The target is an RNA-binding protein from Marinifilaceae, possibly a single domain of it: MRRSNTKKIDELIRQVLKENNLDGRLKEYELVNSWEKVIGKSVANATTEIYIRNRKLFVKVRSSVIRNELIMIREGLIRALNREAQANIIDDIVVR

The starting binder is a nanobody, numbered sequentially along its chain: QVQLVESGGGLVQPGGSLRLSCAASGFTIRYYIMAWFRQAPGKEREGVSWLFNGPGIATYVDSVKDRFTISRHNANNTVYLQMNMLKPEDTAIYYCAAIRVRSRGSDTTFDVYWGQGTQVTVSS

Folding the sequences together gives this model.
């Protein structure tokens, strides 16, 4: 689905982000938003917690099998997620 | 594919309360910025409240602070707006929105997916 808003809506969103000191976190939001695309719907549905802190992506999943799979492919995930955000946002993934 | 359906609007007296619901399908709300906008007759659509993904930071336009609360329930993929101490000035069509951030270099754009809206009328 493509953008369907006017320039006024973009400006309103941008202003709210600045007013709440969140504009510096835009690429973090883009990275987190891309999780489902990168990992697939099955793993995304099993994800119960996901956030970025101190350049680390923290991910909690319901299944120990999925957790082990994520750990095995962690380096590739870091590269793929940073690529989606077009920036070097995270340097580690912590899977719980 | 993406669909947002608002409900819970209606007619209420000043000082009353309403809870709006926004059920999402075709995507998982956890990974989007979720927001409520409103449009009063003859006015442009304005932002009311936002729930940012990640730590779940919520923000509000000044006119509704301490009266409105945005929340989400991930298990049923639904976002809520609890509206308390309603005023005639809150009368509007309320729209749910899902927002995807796209960054390219220094440029930032937003993909916004809208619901159809639900009418809220506050009158004595």
């Amino acid at each position: 689905m493509r953008r369907s808003n006017t320039k006024k809506i973009d400006e309103l969103i941008r202003q709210v982000l600045k007013e709440n000191n969140l504009d510096g976190r835009l690429k973090e939001y883009e990275l987190v938003n891309s999780w489902e695309k990168v990992i697939g719907k099955s793993v995304a549905n099993a994800t119960t917690e996901i956030y970025i802190r101190n350049r680390k992506l923290f991910v909690k999943v319901r299944s120990s099998v999925i957790r082990n799979e994520l750990i095995m492919i962690r380096e590739g995930l870091i590269r793929a997620l940073n690529r989606e955000a077009q920036a070097n946002i995270i340097d580690d993934i912590v899977v719980r | 594919q993406v669909q947002l359906v608002e409900s819970g609007g209606g007619l209420v007296q000043p000082g009353g309360s309403l809870r709006l619901s926004c059920a999402a399908s075709g995507f998982t709300i956890r990974y989007y910025i979720m927001a409520w906008f409103r449009q009063a007759p003859g006015k442009e659509r304005e932002g009311v409240s936002w729930l940012f993904n990640g730590p779940g930071i919520a923000t509000y336009v000044d006119s509704v602070k301490d009266r409105f609360t945005i929340s989400r329930h991930n298990a049923n993929n639904t976002v809520y707006l609890q509206m308390n101490m309603l005023k005639p000035e809150d009368t509007a069509i309320y729209y749910c929105a899902a927002i995807r951030v796209r960054s390219r270099g220094s440029d930032t754009t937003f993909d916004v997916y809208w619901g159809q809206g639900t009418q809220v009328t506050v009158s004595s």

All structures and outcomes here are a model's predictions, not measurements, and real binding may differ.

The first trial made Y32Q/R102Y in the nanobody. Y32, in CDR1, only grazed the target's N33, and R102, in CDR3, only grazed its E30. The modelled interaction got weaker, so the starting design remained the baseline. Neither replacement found a firm contact, and the binder's neighboring Y31 lost its hydrogen bonds to the target's N33 and A44, a possible source of the cost.

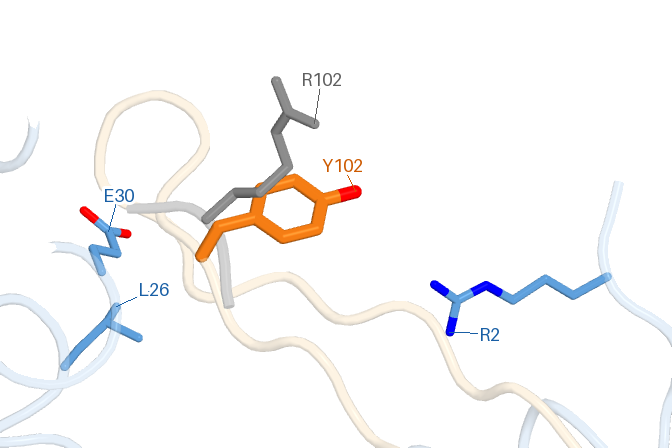
R102Y near the target's R2, L26 and E30, with the old side chain gray, the new one orange and target residues blue. Each close-up shows one of several predicted models, with close polar atoms joined by dashes; a bond that most other predictions lack is treated as absent in the text.

Trial 2 tried Y31I/T59L. Y31 lay against the target's W35, E36, A44 and I50, hydrogen bonding to N33 and the A44 backbone, while T59, in CDR2, rested on the target's N20. This design was predicted to bind better, and both mutations entered the baseline. I31 kept the backbone bond to N33 and settled against the target's V32, N33 and W35. L59 stayed on N20, and the binder's V101 gained a backbone bond to N33. Added nonpolar surface may have helped, but neither mutation can be credited alone.

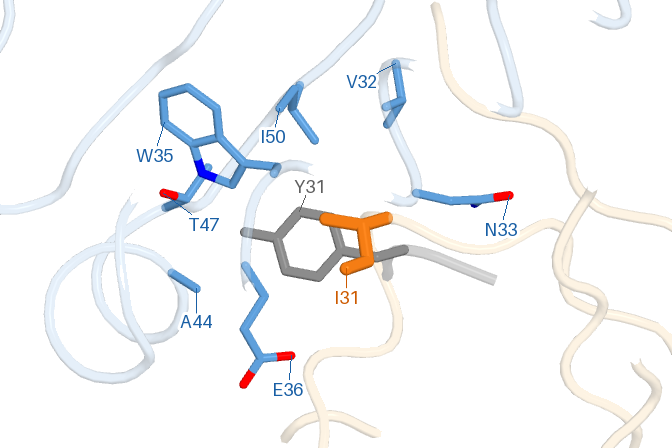
Y31I among the target's V32, N33, W35, E36, A44 and I50.

Next came I31V/I99Y. I31 covered the target's V32, N33 and W35, and I99, in CDR3, met I13 on a target helix. The pair was computed to be strongly unfavorable. V31 no longer reached W35. Y99 extended to the target's I9, but the binder's F110 lost the target's L17 and its V112 lost a backbone bond to the target's S4. Perhaps the bulky ring displaced the rest of CDR3.

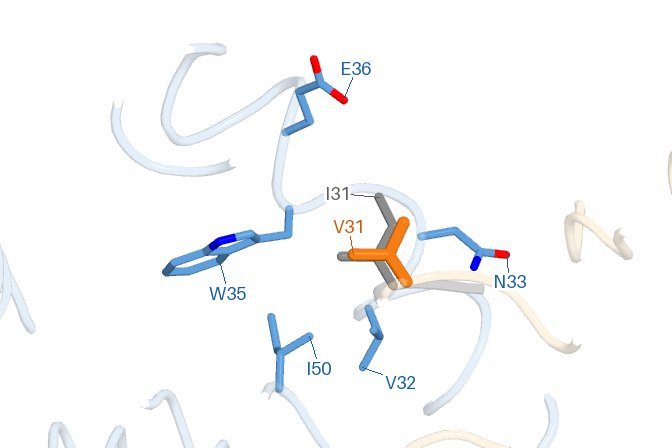
I31V beside the target's V32, N33 and W35.

Trial 4 combined F27R/I31V, again shortening the residue on the target's V32, N33 and W35, and replacing a CDR1 phenylalanine that brushed its E36. By the model, the result was less likely to bind. Yet R27 formed a salt bridge with E36, and V31 kept isoleucine's partners. The contacts don't explain the loss, though an exposed salt bridge often earns little because both charges are already well hydrated.

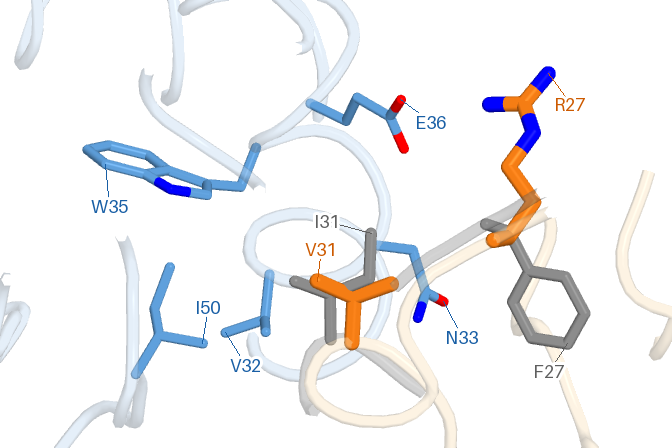
F27R/I31V with the target's V32, N33, W35 and E36.

In trial 5 the mutations were F27W/V101A. F27 was marginal, whereas V101, in CDR3, sat against the target's L26, Y29 and E30 and bonded to N33 through its backbone. The modelled interaction became much weaker. W27 found no stable partner, A101 only skimmed the helix, and the binder's I31 lost its hold on the target's V32 and W35. Valine's branched side chain probably filled space that alanine could not.

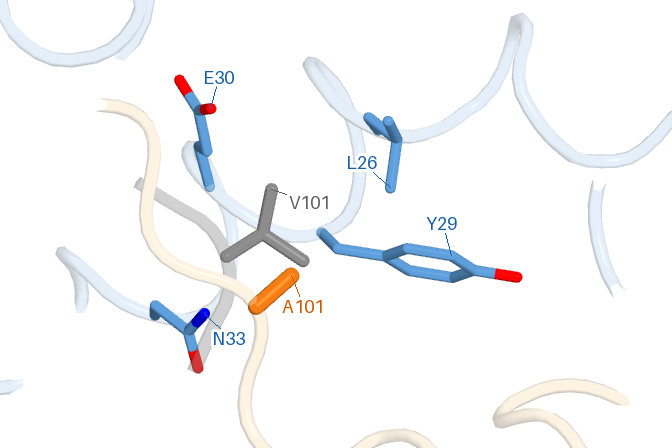
V101A facing the target's L26, Y29, E30 and N33.

Trial 6 introduced I31K/G54M. I31 occupied the patch around the target's V32 and W35, and G54, in CDR2, lay just within reach of its I50 and Y51. The variant was predicted to bind far worse, and the model could not place it reliably. A charge on a largely nonpolar patch could be responsible, as could a long side chain where glycine had none.

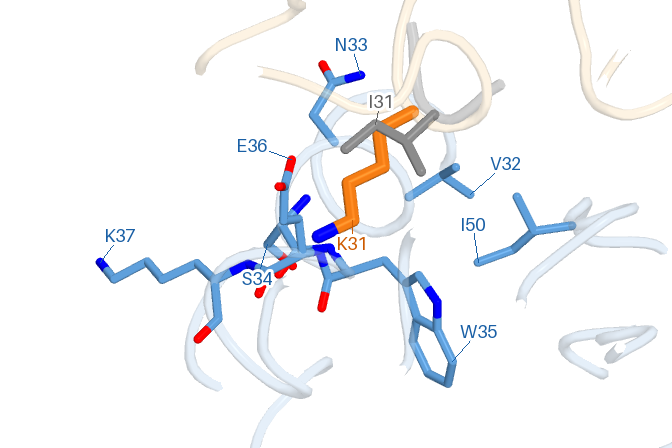
I31K near the target's V32, N33 and W35, with the variant superimposed on the baseline's pose.

F27N/T108V followed. F27 had only its faint contact with the target's E36, while T108, in CDR3, leaned on the target's L26 and made a backbone hydrogen bond to R14. This change was computed to be highly unfavorable and left the binding position uncertain. Valine resembles threonine in shape but lacks its hydroxyl, and F27 may support CDR1 from within, so either loop could have been disturbed.

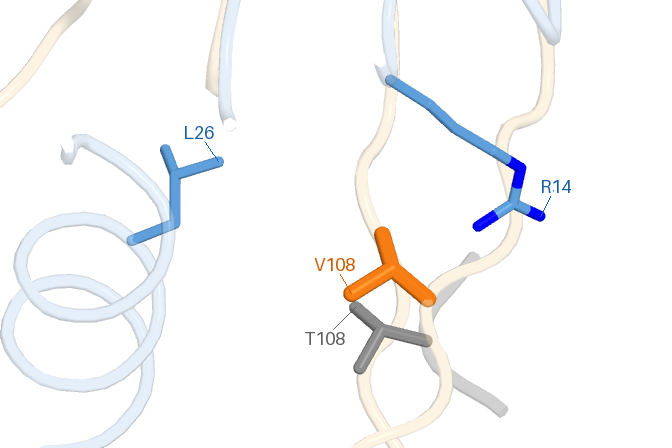
T108V with the target's R14 and L26.

Trial 8 made I31Q/P55M, changing the isoleucine on the target's V32, N33 and W35 and a CDR2 proline that lay against its Y51. The design was much less likely to bind, by the model. Q31 made only glancing contacts, M55 turned to the target's R25 and Y29, and the binder's V101 lost its backbone bond to N33. As with lysine, a polar side chain at 31 seemed a poor match, although losing proline's rigidity may also have mattered.

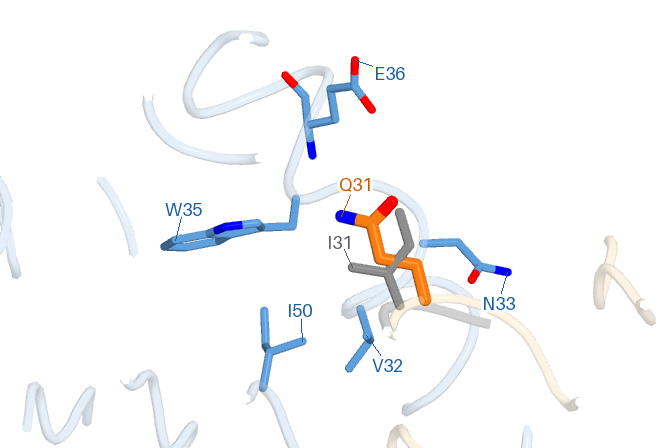
I31Q alongside the target's V32, N33, W35 and E36.

Trial 9 paired I31V/V112Y. I31 touched the target's V32, N33 and W35, and V112, in CDR3, shared a backbone-to-backbone hydrogen bond with its S4. The modelled interaction weakened. Y112 spread over the target's T6, I9 and I13 and bonded to D10, but the S4 bond disappeared, as did the contact of the binder's Y113 with the target's R3. V31 fell short of W35. The new contacts apparently did not repay those lost.

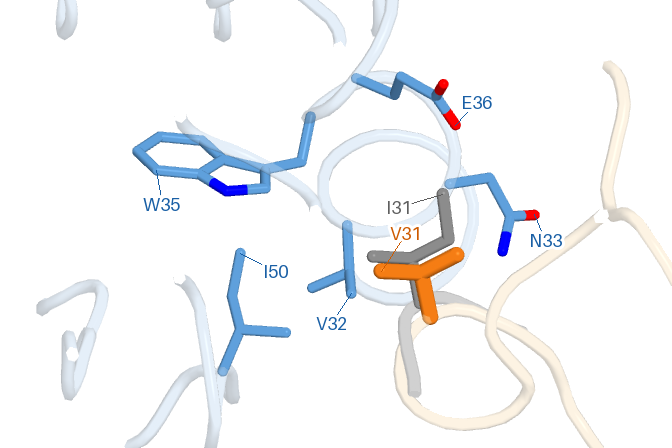
I31V next to the target's V32, N33, W35 and I50.

With L59Y/Y113N, trial 10 replaced the leucine on the target's N20 and a CDR3 tyrosine that lay along R3 and hydrogen bonded to it. Binding was predicted to be worse. Y59 kept N20 and added the target's V16, but N113 had no lasting contact, and the binder's V112 lost its bond to the target's S4. A looser grip on the target's N-terminal segment was a plausible cause.

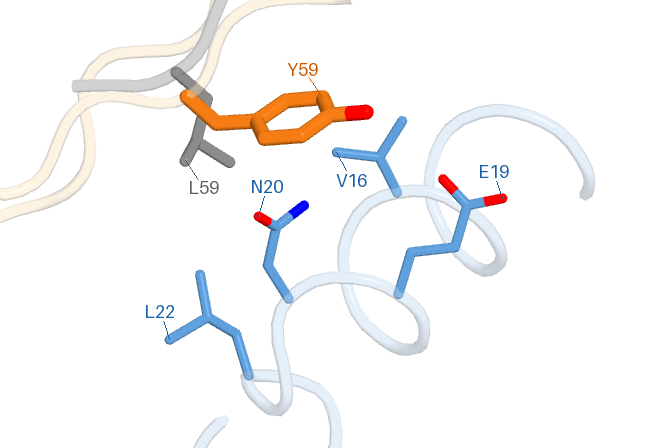
L59Y near the target's V16, E19, N20 and L22.

Trial 11 tested G26S/F110G. G26, in CDR1, was at the fringe of the target's K41, and F110, in CDR3, nestled among its D10, I13, R14, L17 and L26. The variant was far less likely to bind, by the model, and no dependable arrangement emerged. Removing the ring probably emptied a hydrophobic site between target helices and loosened CDR3, though G26S may have contributed.

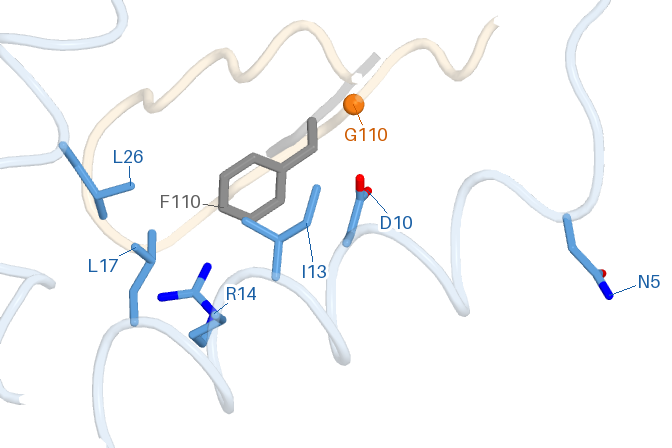
F110G among the target's D10, I13, R14, L17 and L26.

Trial 12 made I57V/F110A, changing the same ring along with a CDR2 isoleucine that skirted the target's L22 and R25. The modelled interaction got much weaker. V57 stayed peripheral, A110 kept only a backbone bond to the target's D10, and the binder's F52 lost L22. Together with the glycine variant, this suggested that position 110 needs a large nonpolar side chain.

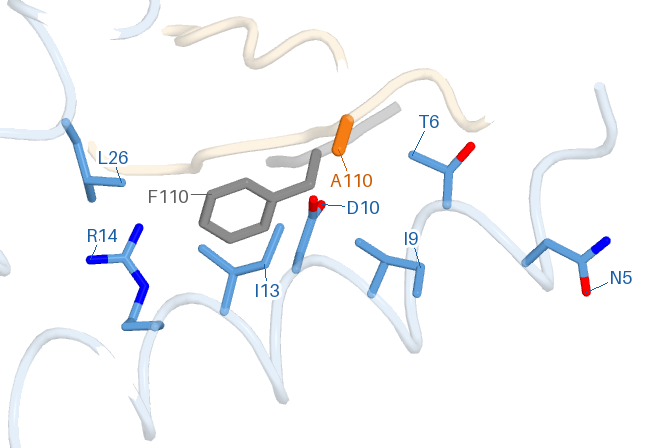
F110A with the target's D10, I13, R14 and L26.

Then came I31Y/I57L, which put the original tyrosine in place of the isoleucine on the target's V32, N33 and W35, and altered the residue at the edge of its L22. The pair was computed to be favorable and became the baseline, with L59 retained. Y31 regained the target's E36, A44 and I50 and the bond to the A44 backbone. L57 now rested on L22, and the binder's N53 met the target's Y29 and V32, bonding to the Y29 backbone. Tyrosine's reach and leucine's different branching may both have improved the fit.

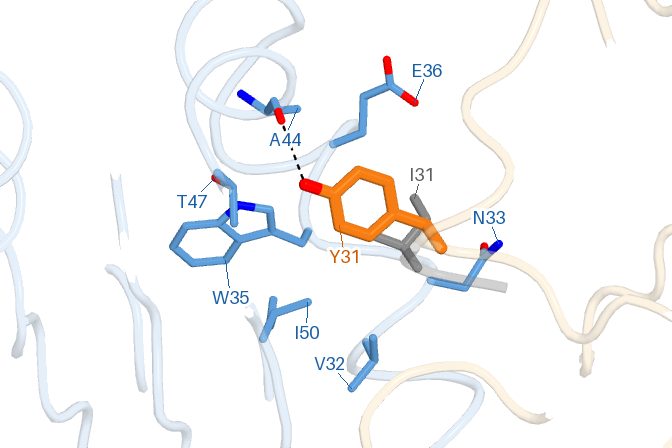
I31Y among the target's V32, N33, W35, E36, A44 and I50.

Trial 14 tried F110Y/Y113L. F110 filled its site by the target's D10, I13, R14, L17 and L26 and made a backbone bond to N5, while Y113 now only grazed the target's R3. The design was predicted to bind much worse. Y110 lost N5, R14 and L26, L113 hardly engaged, and the binder's N53 let go of the target's Y29. A hydroxyl may be unwelcome in that nonpolar site, so size alone might not suffice.

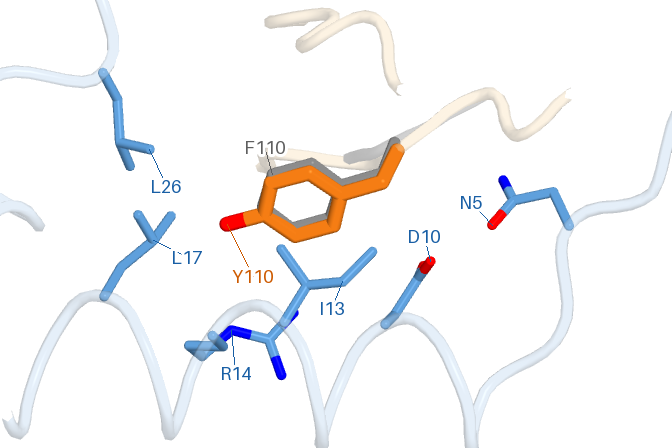
F110Y with the target's N5, D10, I13, R14, L17 and L26.

In trial 15, L57F/L59R replaced the CDR2 leucines lying on the target's L22 and N20, respectively. The modelled interaction weakened sharply. F57 moved from L22 to the target's R25, R59 stayed on N20 without forming a salt bridge, and the binder's N53 again lost Y29. Extra bulk or charge may have shifted CDR2 from its seat.

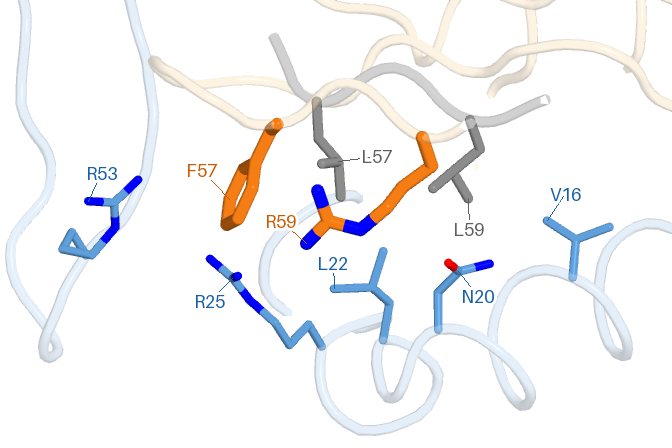
L57F/L59R near the target's V16, N20, L22 and R25.

R102Y/G105Y, in trial 16, changed CDR3 residues that only brushed the target's E30 and Q86, respectively. By the model, binding became much less likely. Both tyrosines stayed on the margins, and the binder's N53 lost the target's Y29. The local contacts explain little, but R102Y had now appeared in two unfavorable pairs, so arginine's charge near E30 may be useful.

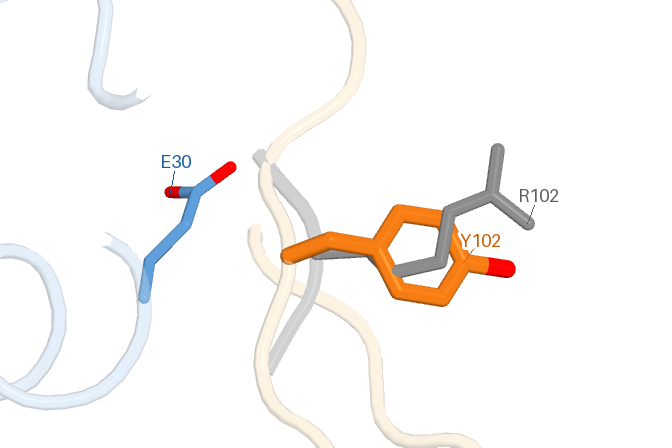
R102Y beside the target's E30.

Trial 17 made G54A/Y113F, adding a methyl group at the edge of the target's V32, I50 and Y51 and removing a hydroxyl from the tyrosine near its R3. These mutations were computed to be unfavorable. A54 only grazed the target's R25, F113 had no consistent partner, and the binder's adjacent N53 lost Y29. Since methionine at 54 had also been part of a setback, CDR2 may need glycine's backbone freedom there.

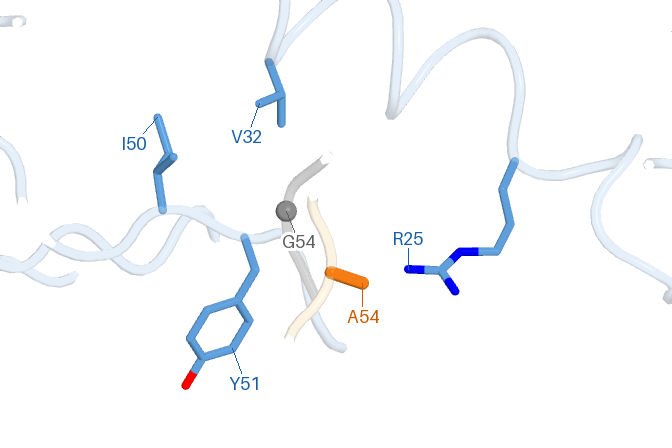
G54A with the target's R25, V32, I50 and Y51.

Trial 18 introduced G105A/V112P in CDR3. G105 lay loosely by the target's Q86, and V112 by its S4, N5, I9 and I13. The variant was predicted to bind far worse. A105 lost touch and P112 only skimmed I9, while the binder's R30 and N53 lost their bonds to the backbones of the target's T48 and Y29. Both replacements restrict backbone angles, so a reshaped CDR3 may have tilted the whole nanobody.

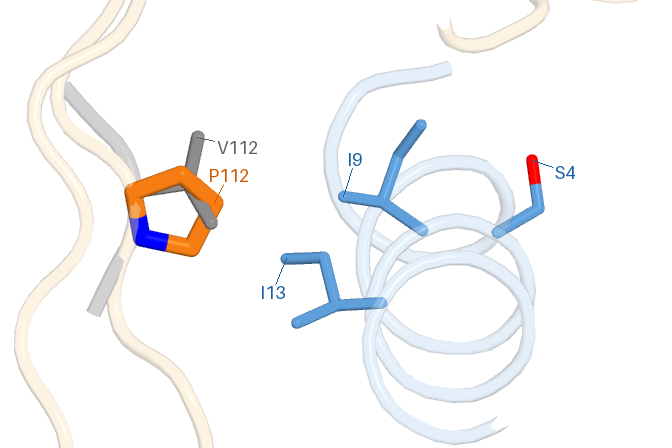
V112P near the target's S4, I9 and I13.

Trial 19 tested R30S/P55Y. R30, in CDR1, hydrogen bonded to the backbones of the target's T47 and T48 and lay across T48 and I50, while P55 now only brushed its R25 and Y51. The modelled interaction was much weaker. Y55 gained a firmer contact with Y51, but S30 made none of arginine's bonds, and the binder's N53 lost the target's Y29. Serine was probably too short to fasten onto that strand.

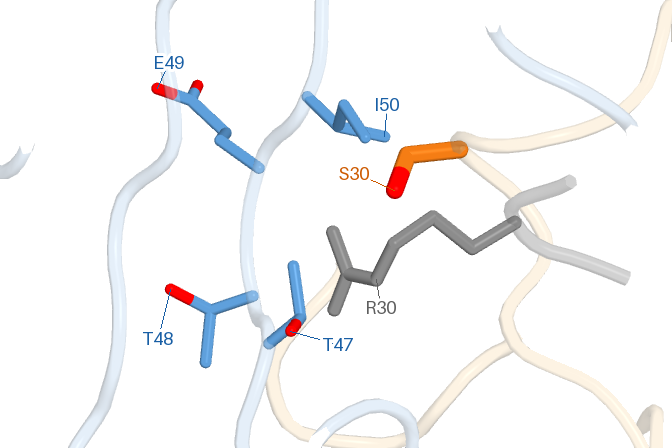
R30S facing the target's T47, T48, E49 and I50.

The best design was the baseline from trial 13, which differed from the start only by I57L/T59L and was predicted to bind far better, with a confidently modelled interface: QVQLVESGGGLVQPGGSLRLSCAASGFTIRYYIMAWFRQAPGKEREGVSWLFNGPGLALYVDSVKDRFTISRHNANNTVYLQMNMLKPEDTAIYYCAAIRVRSRGSDTTFDVYWGQGTQVTVSS

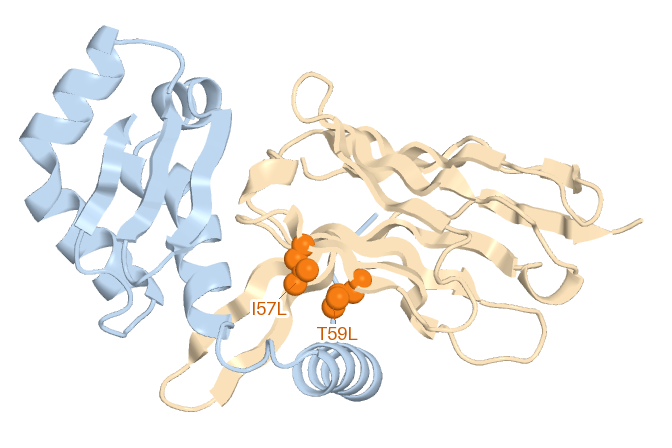
The whole final complex, with the target pale blue, the binder pale orange and the side chains that differ from the start as orange spheres.

So what does this target want? Mutations came in pairs, so most single-position preferences are inferences. The predictions favor nonpolar coverage of its helices, with the binder's F110 among the target's I13, L17 and L26, I99 on I13, and V101 on L26 and E30. In CDR2 they favor leucine at 57 against the target's L22 and at 59 against N20, beside the binder's W50 and F52, which cover the target's V16, L17 and Y29. In CDR1 they favor tyrosine or isoleucine at 31 against the target's W35, and a long hydrogen bond donor, arginine, at 30 for the backbone of the target's T47 and T48.

Polar contacts completed the modelled interface: the binder's N53 bonded to the target's Y29 backbone, a link missing from every later variant, S103 to K27 and E30, T108 to R14, and the framework's E44 to K8.

The predictions argue against shrinking the binder's R30, V101 or F110, adding a hydroxyl at 110, or putting valine, lysine or glutamine at 31. They also favor leaving F27, G54, P55, R102, G105, V112 and Y113 alone despite their light contacts, since a new ring or salt bridge at the rim never came with a stronger modelled interaction.